The target is a UPF0175 family protein from Methanomicrobia: MAETKYVGFRISKNFVAELDELGRIEKKSKSAVIREVFEVGIEEKRKELALELYKKEKASLERAARLAKLSLPDFIDFIESKKVPRDIDVENIKKLLLEELGAEV

The starting binder is a 125-residue nanobody (VHH): DVQLVESGGGSVQAGGSLRLSCAASGKTSGVNILGWFRQAPGKEREGVAAGITVDGSTYYADSVKGRFTVSLDNAENTVYLQMNSLKPEDTALYYCAAIRVFRGYRGGYGKLTYWGQGTQVTVSS

Computed backbone of the complex, before any changes:
Amino acid sequence: MAETKYVGFRISKNFVAELDELGRIEKKSKSAVIREVFEVGIEEKRKELALELYKKEKASLERAARLAKLSLPDFIDFIESKKVPRDIDVENIKKLLLEELGAEV
Amino acid sequence: DVQLVESGGGSVQAGGSLRLSCAASGKTSGVNILGWFRQAPGKEREGVAAGITVDGSTYYADSVKGRFTVSLDNAENTVYLQMNSLKPEDTALYYCAAIRVFRGYRGGYGKLTYWGQGTQVTVSS
Repeated sequence: MAETKYVGFRISKNFVAELDELGRIEKKSKSAVIREVFEVGIEEKRKELALELYKKEKASLERAARLAKLSLPDFIDFIESKKVPRDIDVENIKKLLLEELGAEV
Repeated sequence: DVQLVESGGGSVQAGGSLRLSCAASGKTSGVNILGWFRQAPGKEREGVAAGITVDGSTYYADSVKGRFTVSLDNAENTVYLQMNSLKPEDTALYYCAAIRVFRGYRGGYGKLTYWGQGTQVTVSS
């Protein structure tokens, strides 16, 4: 059985009402909903913090992925999900490929 | 992750031909480049030939132009290398590579390269 500790805090009445509504929809206790929210929120918070550090050049791409607890490909997916929809330009792909082949640009 | 499985390597006399294939599987939707690199003993890995997945265009290192042909099968996520007029200098471990190009948050471009295990090509005189 995993070790647990008590944590207590105050939240707005609006959040309590939302938790109550979610509990009714899912047919779960308020505490069960809160635990689900914590699990999801911690995951999202780690990803957001990692992205922030990467943006500020305080973490490398590889280190930021580790902080987010994501594989490098999954962290790249996360970074891309935060951009305005835009495909990578074929000319930039070609330039990168020519560099890989040792050809002059 | 992307997984790459190469096949088709072997031994052949100078002037002969070999055909390599590489099947990519896994999270392939973001792969922009499929291609081939090689490494001879005591030398650095060098690019050989590759194609761009979105438009099918192909590009070659000068040392193999006219002799090698790379082709893509996007439906099967497979890249082929037809090697003709082989020379002893082509002897190397040939690696399949898949390159994902992504736009970094800072506006530049980055890449992530996946490598196969390599398949040996030996060309005897």

The site combines exposed hydrophobic side chains with several charged ones. Along one helical stretch, target Ile93, Lys94, Leu97 and Leu98 meet the nanobody's CDR1 and CDR2 loops. CDR3 reaches target Leu61, Pro73, Ile76, Ile88 and Leu96, and forms salt bridges with target Asp77, Glu80 and Glu100. Residues are numbered sequentially along each chain, not by an antibody scheme.

Every structure here is a prediction, and every effect on binding is computed from those models, not measured.

## Mutant 1: positions 100 and 105

The double mutant p.Arg100Lys/p.Tyr105Lys, in CDR3, ranks higher than the starting design and becomes the current lead. Arg100 lies against target Ile76 and pairs with Asp77 and Glu80, whereas Lys100 keeps only the Glu80 salt bridge. Tyr105 touches target Leu51, Lys55, Ile79 and Lys82, while Lys105 rests on Ser60.

The pose also shifts. Binder Gly30 and Asn32 gain hydrogen bonds to target Arg86, and binder Asp1 approaches the like-charged target Asp77. Binder Lys27 loses its salt bridge to target Asp74, and binder Arg106 leaves target Tyr54. The gain cannot be assigned to either mutation alone.

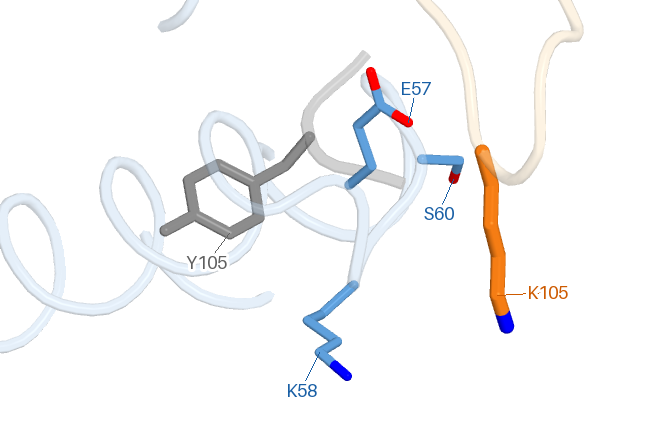
The p.Tyr105Lys mutation, with the earlier binder laid onto the new pose, shows the old side chain in gray, the new one in orange and target Glu57, Lys58 and Ser60 in blue. Here and below, any dashes link polar atoms that lie close in one sampled model; some don't hold up in repeat predictions, and the text doesn't count them.

## Mutant 2: positions 102 and 106

With p.Phe102Asn/p.Arg106Asp, both in CDR3, the modelled interface deteriorates. Phe102 packs against target Leu61, Ile76 and Arg86, but the smaller, polar asparagine reaches only Leu61. Arg106 merely grazes target Glu57, and Asp106 finds no lasting partner. Lost hydrophobic packing is a plausible cause, although this mutant does not separate it from the charge reversal.

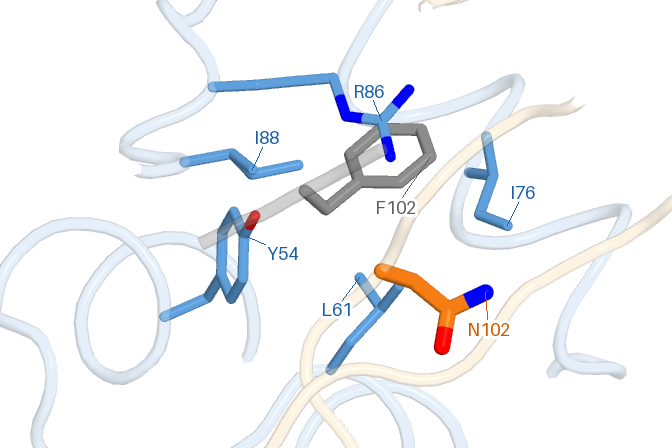
The p.Phe102Asn mutation is shown with target Tyr54, Leu61, Ile76, Arg86 and Ile88.

## Mutant 3: position 52

The CDR2 mutation p.Ile52Met scores about level with the current lead and is not kept. Both side chains touch target Ile93 and Lys94, but methionine trades Leu97 for Val90. Binder Val54, Ile99 and Arg103 also pick up target Val90, Glu100 and Arg86, respectively. The extra contacts bring no clear computed benefit.

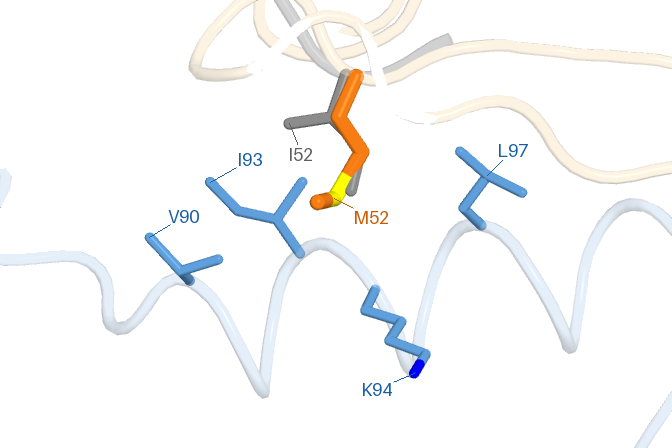
Target Val90, Ile93, Lys94 and Leu97 are drawn around p.Ile52Met.

## Mutant 4: position 105

Reversing a CDR3 charge with p.Lys105Glu is computed to be favorable, and the mutation is carried forward. Where lysine simply rests on target Ser60, glutamate hydrogen-bonds to it and forms a salt bridge with target Arg66. It also lies against target Glu62, bringing two negative charges close. The new polar pairings appear to outweigh that repulsion.

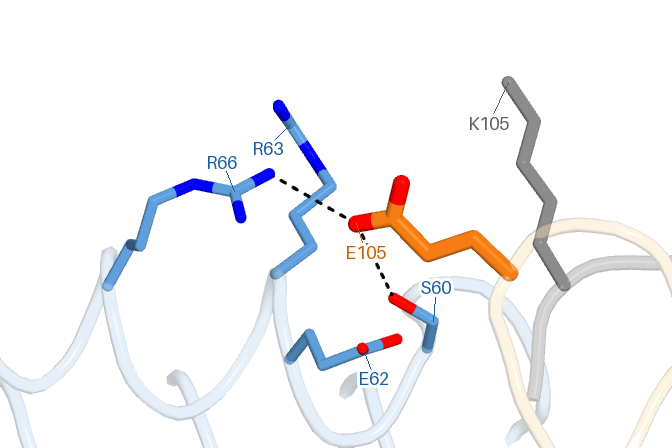
The p.Lys105Glu mutation appears beside target Ser60, Glu62, Arg63 and Arg66, with the earlier binder laid onto the new pose.

## Mutant 5: position 102

The p.Phe102Ile mutant scores below the current lead. In that lead, Phe102 now sits against target Leu61, Glu62 and Leu72. Isoleucine keeps Leu61 and touches Ile76, but misses Glu62 and Leu72. Hydrophobicity alone seems insufficient here, perhaps because a short, branched side chain lacks the reach and flat face of the ring.

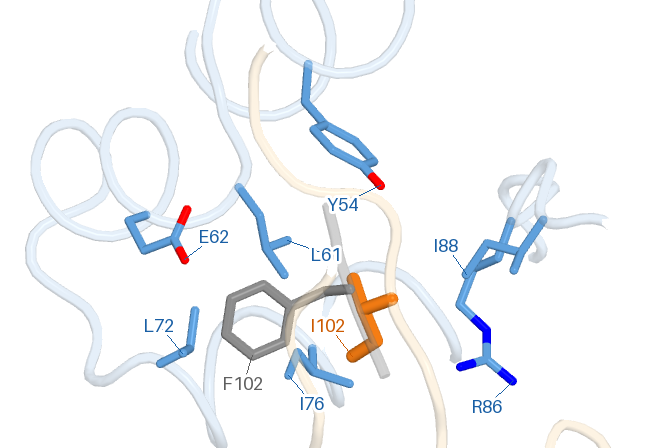
This view of p.Phe102Ile includes target Leu61, Glu62, Leu72 and Ile76.

## Mutant 6: position 102

Another aliphatic replacement, p.Phe102Leu, ranks far lower than the current lead. Leucine contacts target Leu61, Ile76 and Arg86, giving up the ring's contacts with Glu62 and Leu72. Next door, binder Val101 loses its backbone hydrogen bond to target Arg86. That added disturbance may explain why leucine costs more than isoleucine.

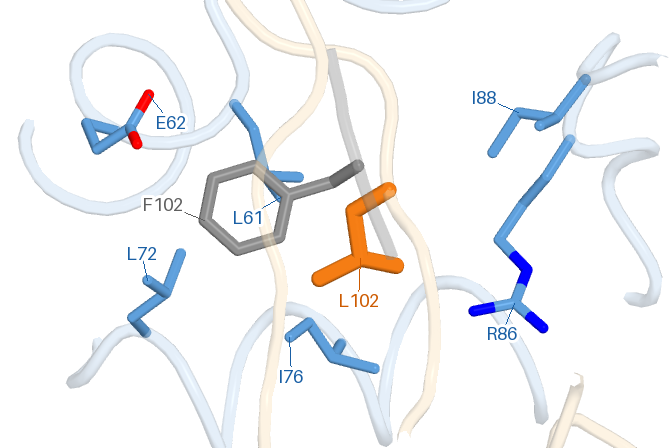
The p.Phe102Leu mutation is drawn among target Leu61, Glu62, Leu72, Ile76 and Arg86.

## Mutant 7: position 59

In CDR2, p.Tyr59Val is computed to be unfavorable. Tyr59 spans target Lys94, Leu97 and Leu98 along the helix. Valine retains both leucines and exchanges Lys94 for Leu101. The contact remains hydrophobic, so its shift along the helix may matter more than a change in chemistry.

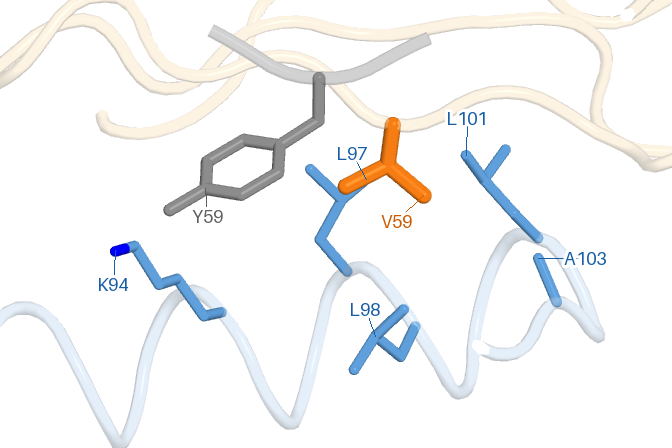
Target Lys94, Leu97, Leu98 and Leu101 frame p.Tyr59Val.

## Mutant 8: position 33

The CDR1 mutant p.Ile33Leu is expected to be a much weaker binder than the current lead. Ile33 nestles against target Ile93 and Leu97. With leucine, the binder cannot be placed reliably, so there are no new contacts to interpret. Since the two residues are isomers, branching geometry may matter, either for fit to the helix or for the shape of CDR1.

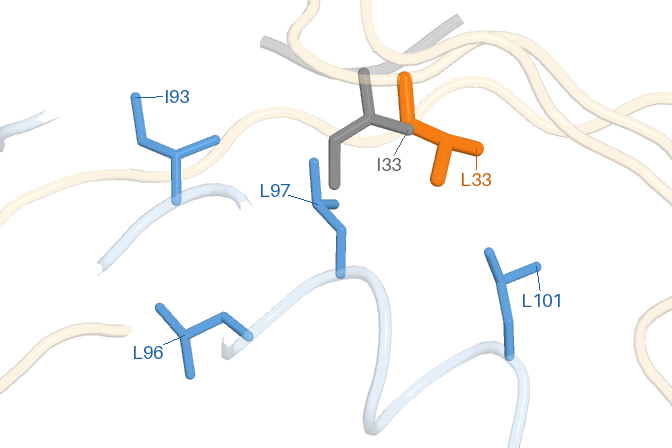
The p.Ile33Leu mutation is shown with target Ile93, Leu96, Leu97 and Leu101.

## Mutant 9: position 103

The modelled interface deteriorates with p.Arg103Ile in CDR3. Arg103 forms a salt bridge with target Asp87 and hydrogen-bonds to its backbone. An isoleucine side chain can do neither, and only brushes target Tyr54, Glu57 and Leu61. Binder Asn32 also loses its hydrogen bond to target Arg86. This target loop seems to favor a positively charged partner at 103.

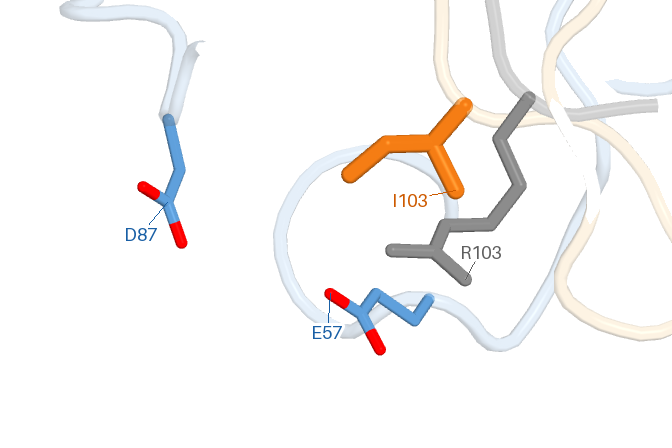
Target Glu57 and Asp87 accompany p.Arg103Ile in this close-up.

## Mutant 10: position 105

The p.Glu105Arg mutant ranks lower than the current lead. Arginine touches target Ser60, as lysine does, but lacks glutamate's hydrogen bond to it and the salt bridge to Arg66. Elsewhere, binder Asp1 nears the like-charged target Glu80 and binder Ile99 gains target Leu96, while binder Lys27 and Tyr109 lose packing against target Asp77 and Asn92, respectively. Both basic residues trail glutamate, which suggests that pairing with Arg66 matters more than complementing Glu62.

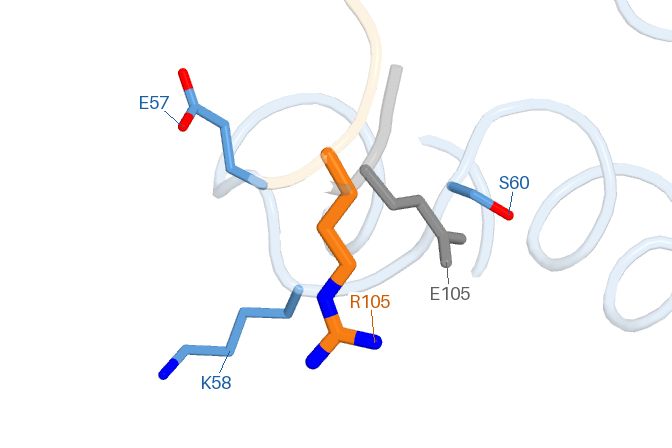
With the earlier binder laid onto the new pose, p.Glu105Arg is shown near target Glu57, Lys58 and Ser60.

## Mutant 11: position 103

The p.Arg103Lys mutant scores above the current lead and replaces it. Lysine preserves the salt bridge with target Asp87 and packs against that residue, without arginine's hydrogen bond to the backbone. Together with the isoleucine result, this suggests that the positive charge is the important feature. The slimmer lysine may fit more comfortably, though the contacts do not settle why it is preferred.

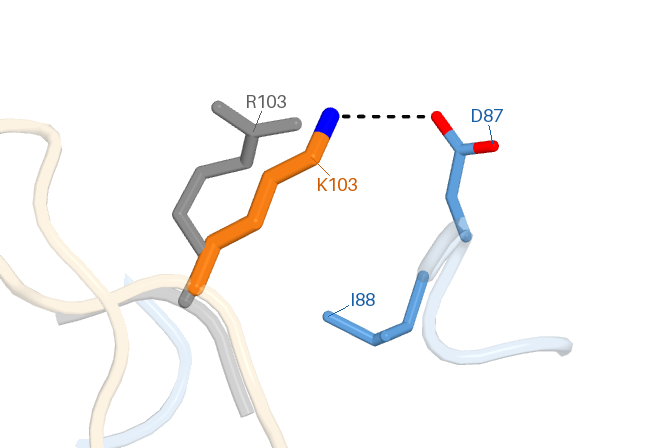
The p.Arg103Lys mutation is drawn beside target Asp87 and Ile88.

## Mutant 12: position 102

With p.Phe102Met, the nanobody is expected to be a weaker binder. Methionine keeps target Leu61 but turns to Ile76 and Ile79 in place of Glu62 and Leu72. Binder Lys27 gains a salt bridge to target Asp77, and binder Lys103 gains packing and a backbone hydrogen bond with target Tyr54. Binder Asp1 and Glu105 lose backbone hydrogen bonds to target Asp77 and Glu62, respectively, although the close approach of the Glu105 and Glu62 charges also disappears. A flexible chain apparently cannot stand in for the ring either.

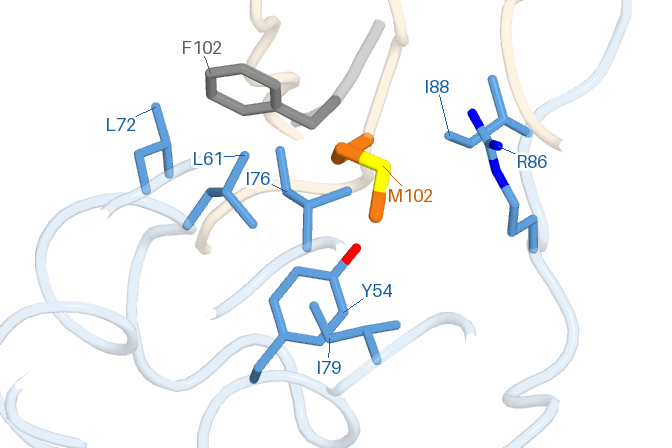
Target Tyr54, Leu61, Leu72, Ile76 and Ile79 are among the residues drawn around p.Phe102Met.

## Mutant 13: position 55

The CDR2 mutation p.Asp55Glu leaves the ranking essentially unchanged, and Asp55 stays. Aspartate scarcely reaches target Val90, while the longer glutamate packs against it. The charge is the same and gains no partner, which fits a position at the rim of the interface.

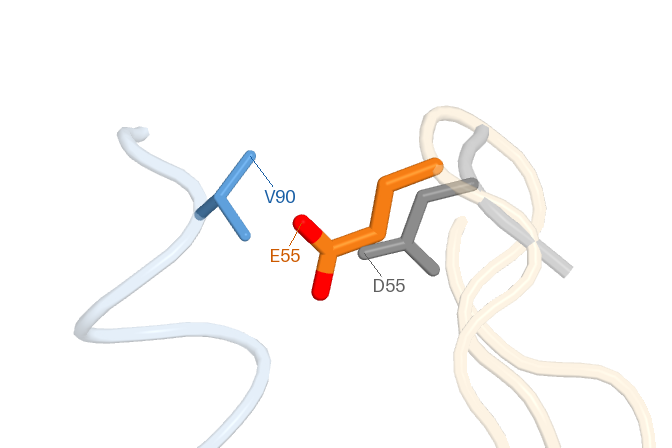
The p.Asp55Glu mutation is shown next to target Val90.

## Mutant 14: position 102

The p.Phe102Pro mutation is computed to be strongly unfavorable. Packing against target Leu61, Glu62 and Leu72 disappears, and proline makes no consistent contact of its own. Binder Asn32 and Val101 lose their hydrogen bonds to target Arg86, and binder Asp1 loses its bond to target Asp77. Proline restricts the backbone, so it probably distorts CDR3 as well as removing the aromatic surface.

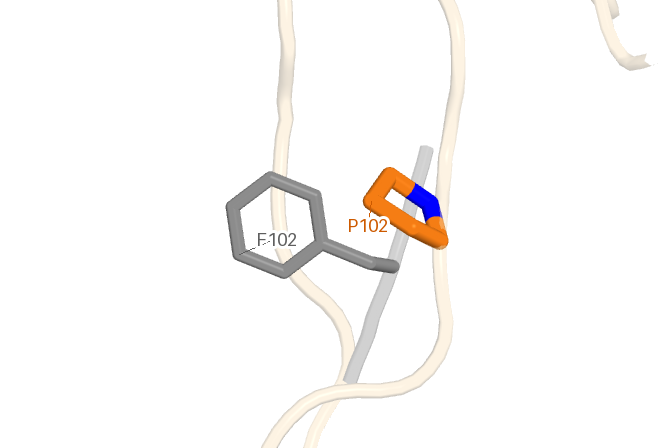
The p.Phe102Pro mutation is shown with the earlier binder laid onto the new pose and no target residue near enough to draw.

## Mutant 15: position 109

The modelled interface improves with p.Tyr109Thr in CDR3, and this mutant becomes the current lead. Tyr109 lies against target Ile88 and Asn92 and hydrogen-bonds to the latter. Threonine instead touches target Leu96, which binder Val101 no longer contacts. A compact residue may let the loop settle more easily, but the contacts alone do not explain the gain.

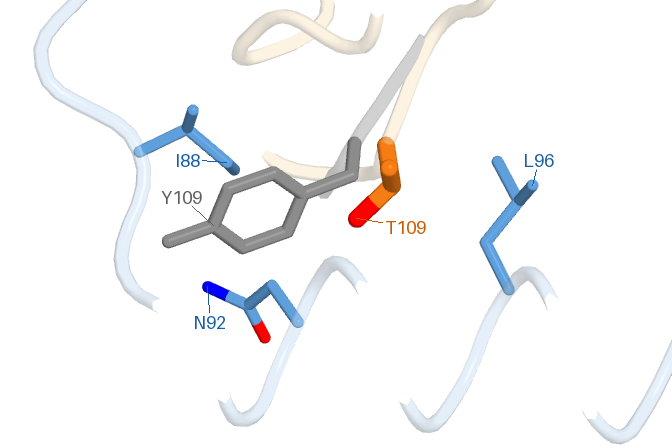
Target Ile88, Asn92 and Leu96 are drawn with p.Tyr109Thr.

## Mutant 16: position 59

The p.Tyr59Ser mutant ranks about even with the current lead and is not adopted. Serine retains only target Leu97, giving up Lys94 and Leu98, while binder Val101 regains target Leu96. Tyrosine's broad contact thus seems dispensable in this background, and losing Lys94 is unlikely to explain the valine result by itself.

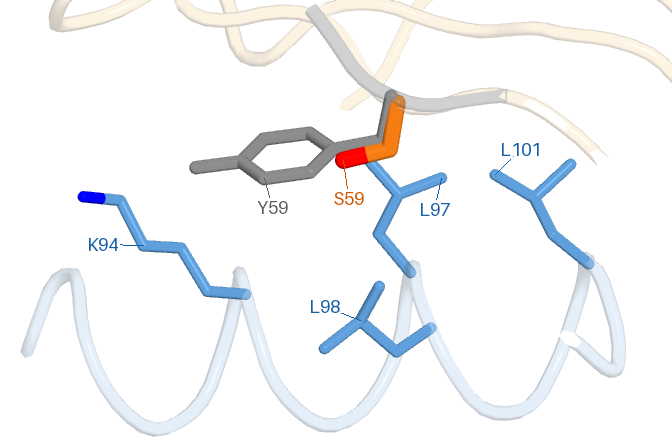
This close-up places p.Tyr59Ser with target Lys94, Leu97, Leu98 and Leu101.

## Mutant 17: position 59

The p.Tyr59Trp mutant scores below the current lead, so tyrosine stays. Tryptophan keeps target Leu97 and exchanges Lys94 and Leu98 for Leu101. Binder Phe37 and Val101 gain packing against target Leu101 and Leu96, respectively, and binder Asp55 forms a salt bridge with target Lys94, yet these do not compensate. Valine and tryptophan both reach Leu101, unlike tyrosine and serine, so that shift may signal a poorer fit.

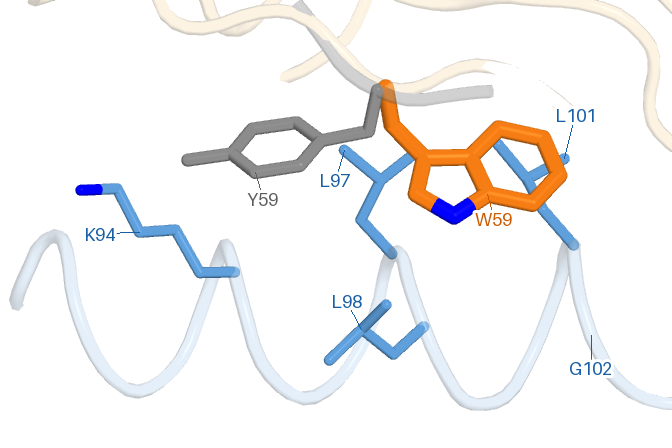
The p.Tyr59Trp mutation appears with target Lys94, Leu97, Leu98, Leu101 and Gly102.

## The resulting design

The best design overall is mutant 15: DVQLVESGGGSVQAGGSLRLSCAASGKTSGVNILGWFRQAPGKEREGVAAGITVDGSTYYADSVKGRFTVSLDNAENTVYLQMNSLKPEDTALYYCAAIKVFKGERGGTGKLTYWGQGTQVTVSS

It carries p.Arg100Lys/p.Arg103Lys/p.Tyr105Glu/p.Tyr109Thr, all in CDR3, and ranks far higher than the starting nanobody. Its interface is predicted with moderate confidence.

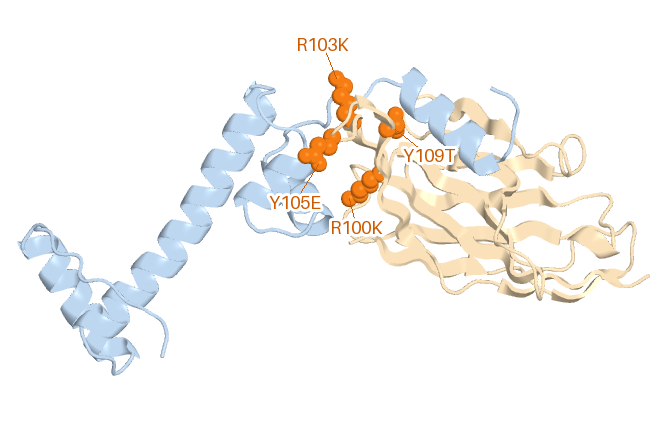
The whole final complex shows the target in pale blue and the binder in pale orange, with side chains that differ from the start as orange spheres.

## What this target wants from a binder

The predictions favor closely fitted hydrophobic packing bordered by matched charges. Binder Ile33, Ala50, Ile52 and Tyr59 cover the target helix around Ile93 and Leu97, while binder Phe102 sits against target Leu61, Glu62 and Leu72. Shape appears especially important at 33, where even leucine is strongly disfavored, and at 102, where phenylalanine outranks every replacement tried.

Around this packing, the models favor lysine at 103 facing target Asp87, glutamate at 105 facing target Arg66, and threonine over tyrosine at 109 beside target Leu96. Binder Lys100 pairs with target Asp77 and Glu80 in the final model, and binder Lys111 with target Glu100, though neither is tested alone. Binder Gly30, Asn32 and Val101 hydrogen-bond to target Arg86, and several lower-ranking mutants lose part of this network.

Methionine at 52, glutamate at 55 and serine at 59 are tolerated without clear benefit. The predictions argue against aliphatic residues or proline at 102, leucine at 33, a hydrophobic replacement for the charge at 103, a positive charge at 105, and valine or tryptophan at 59.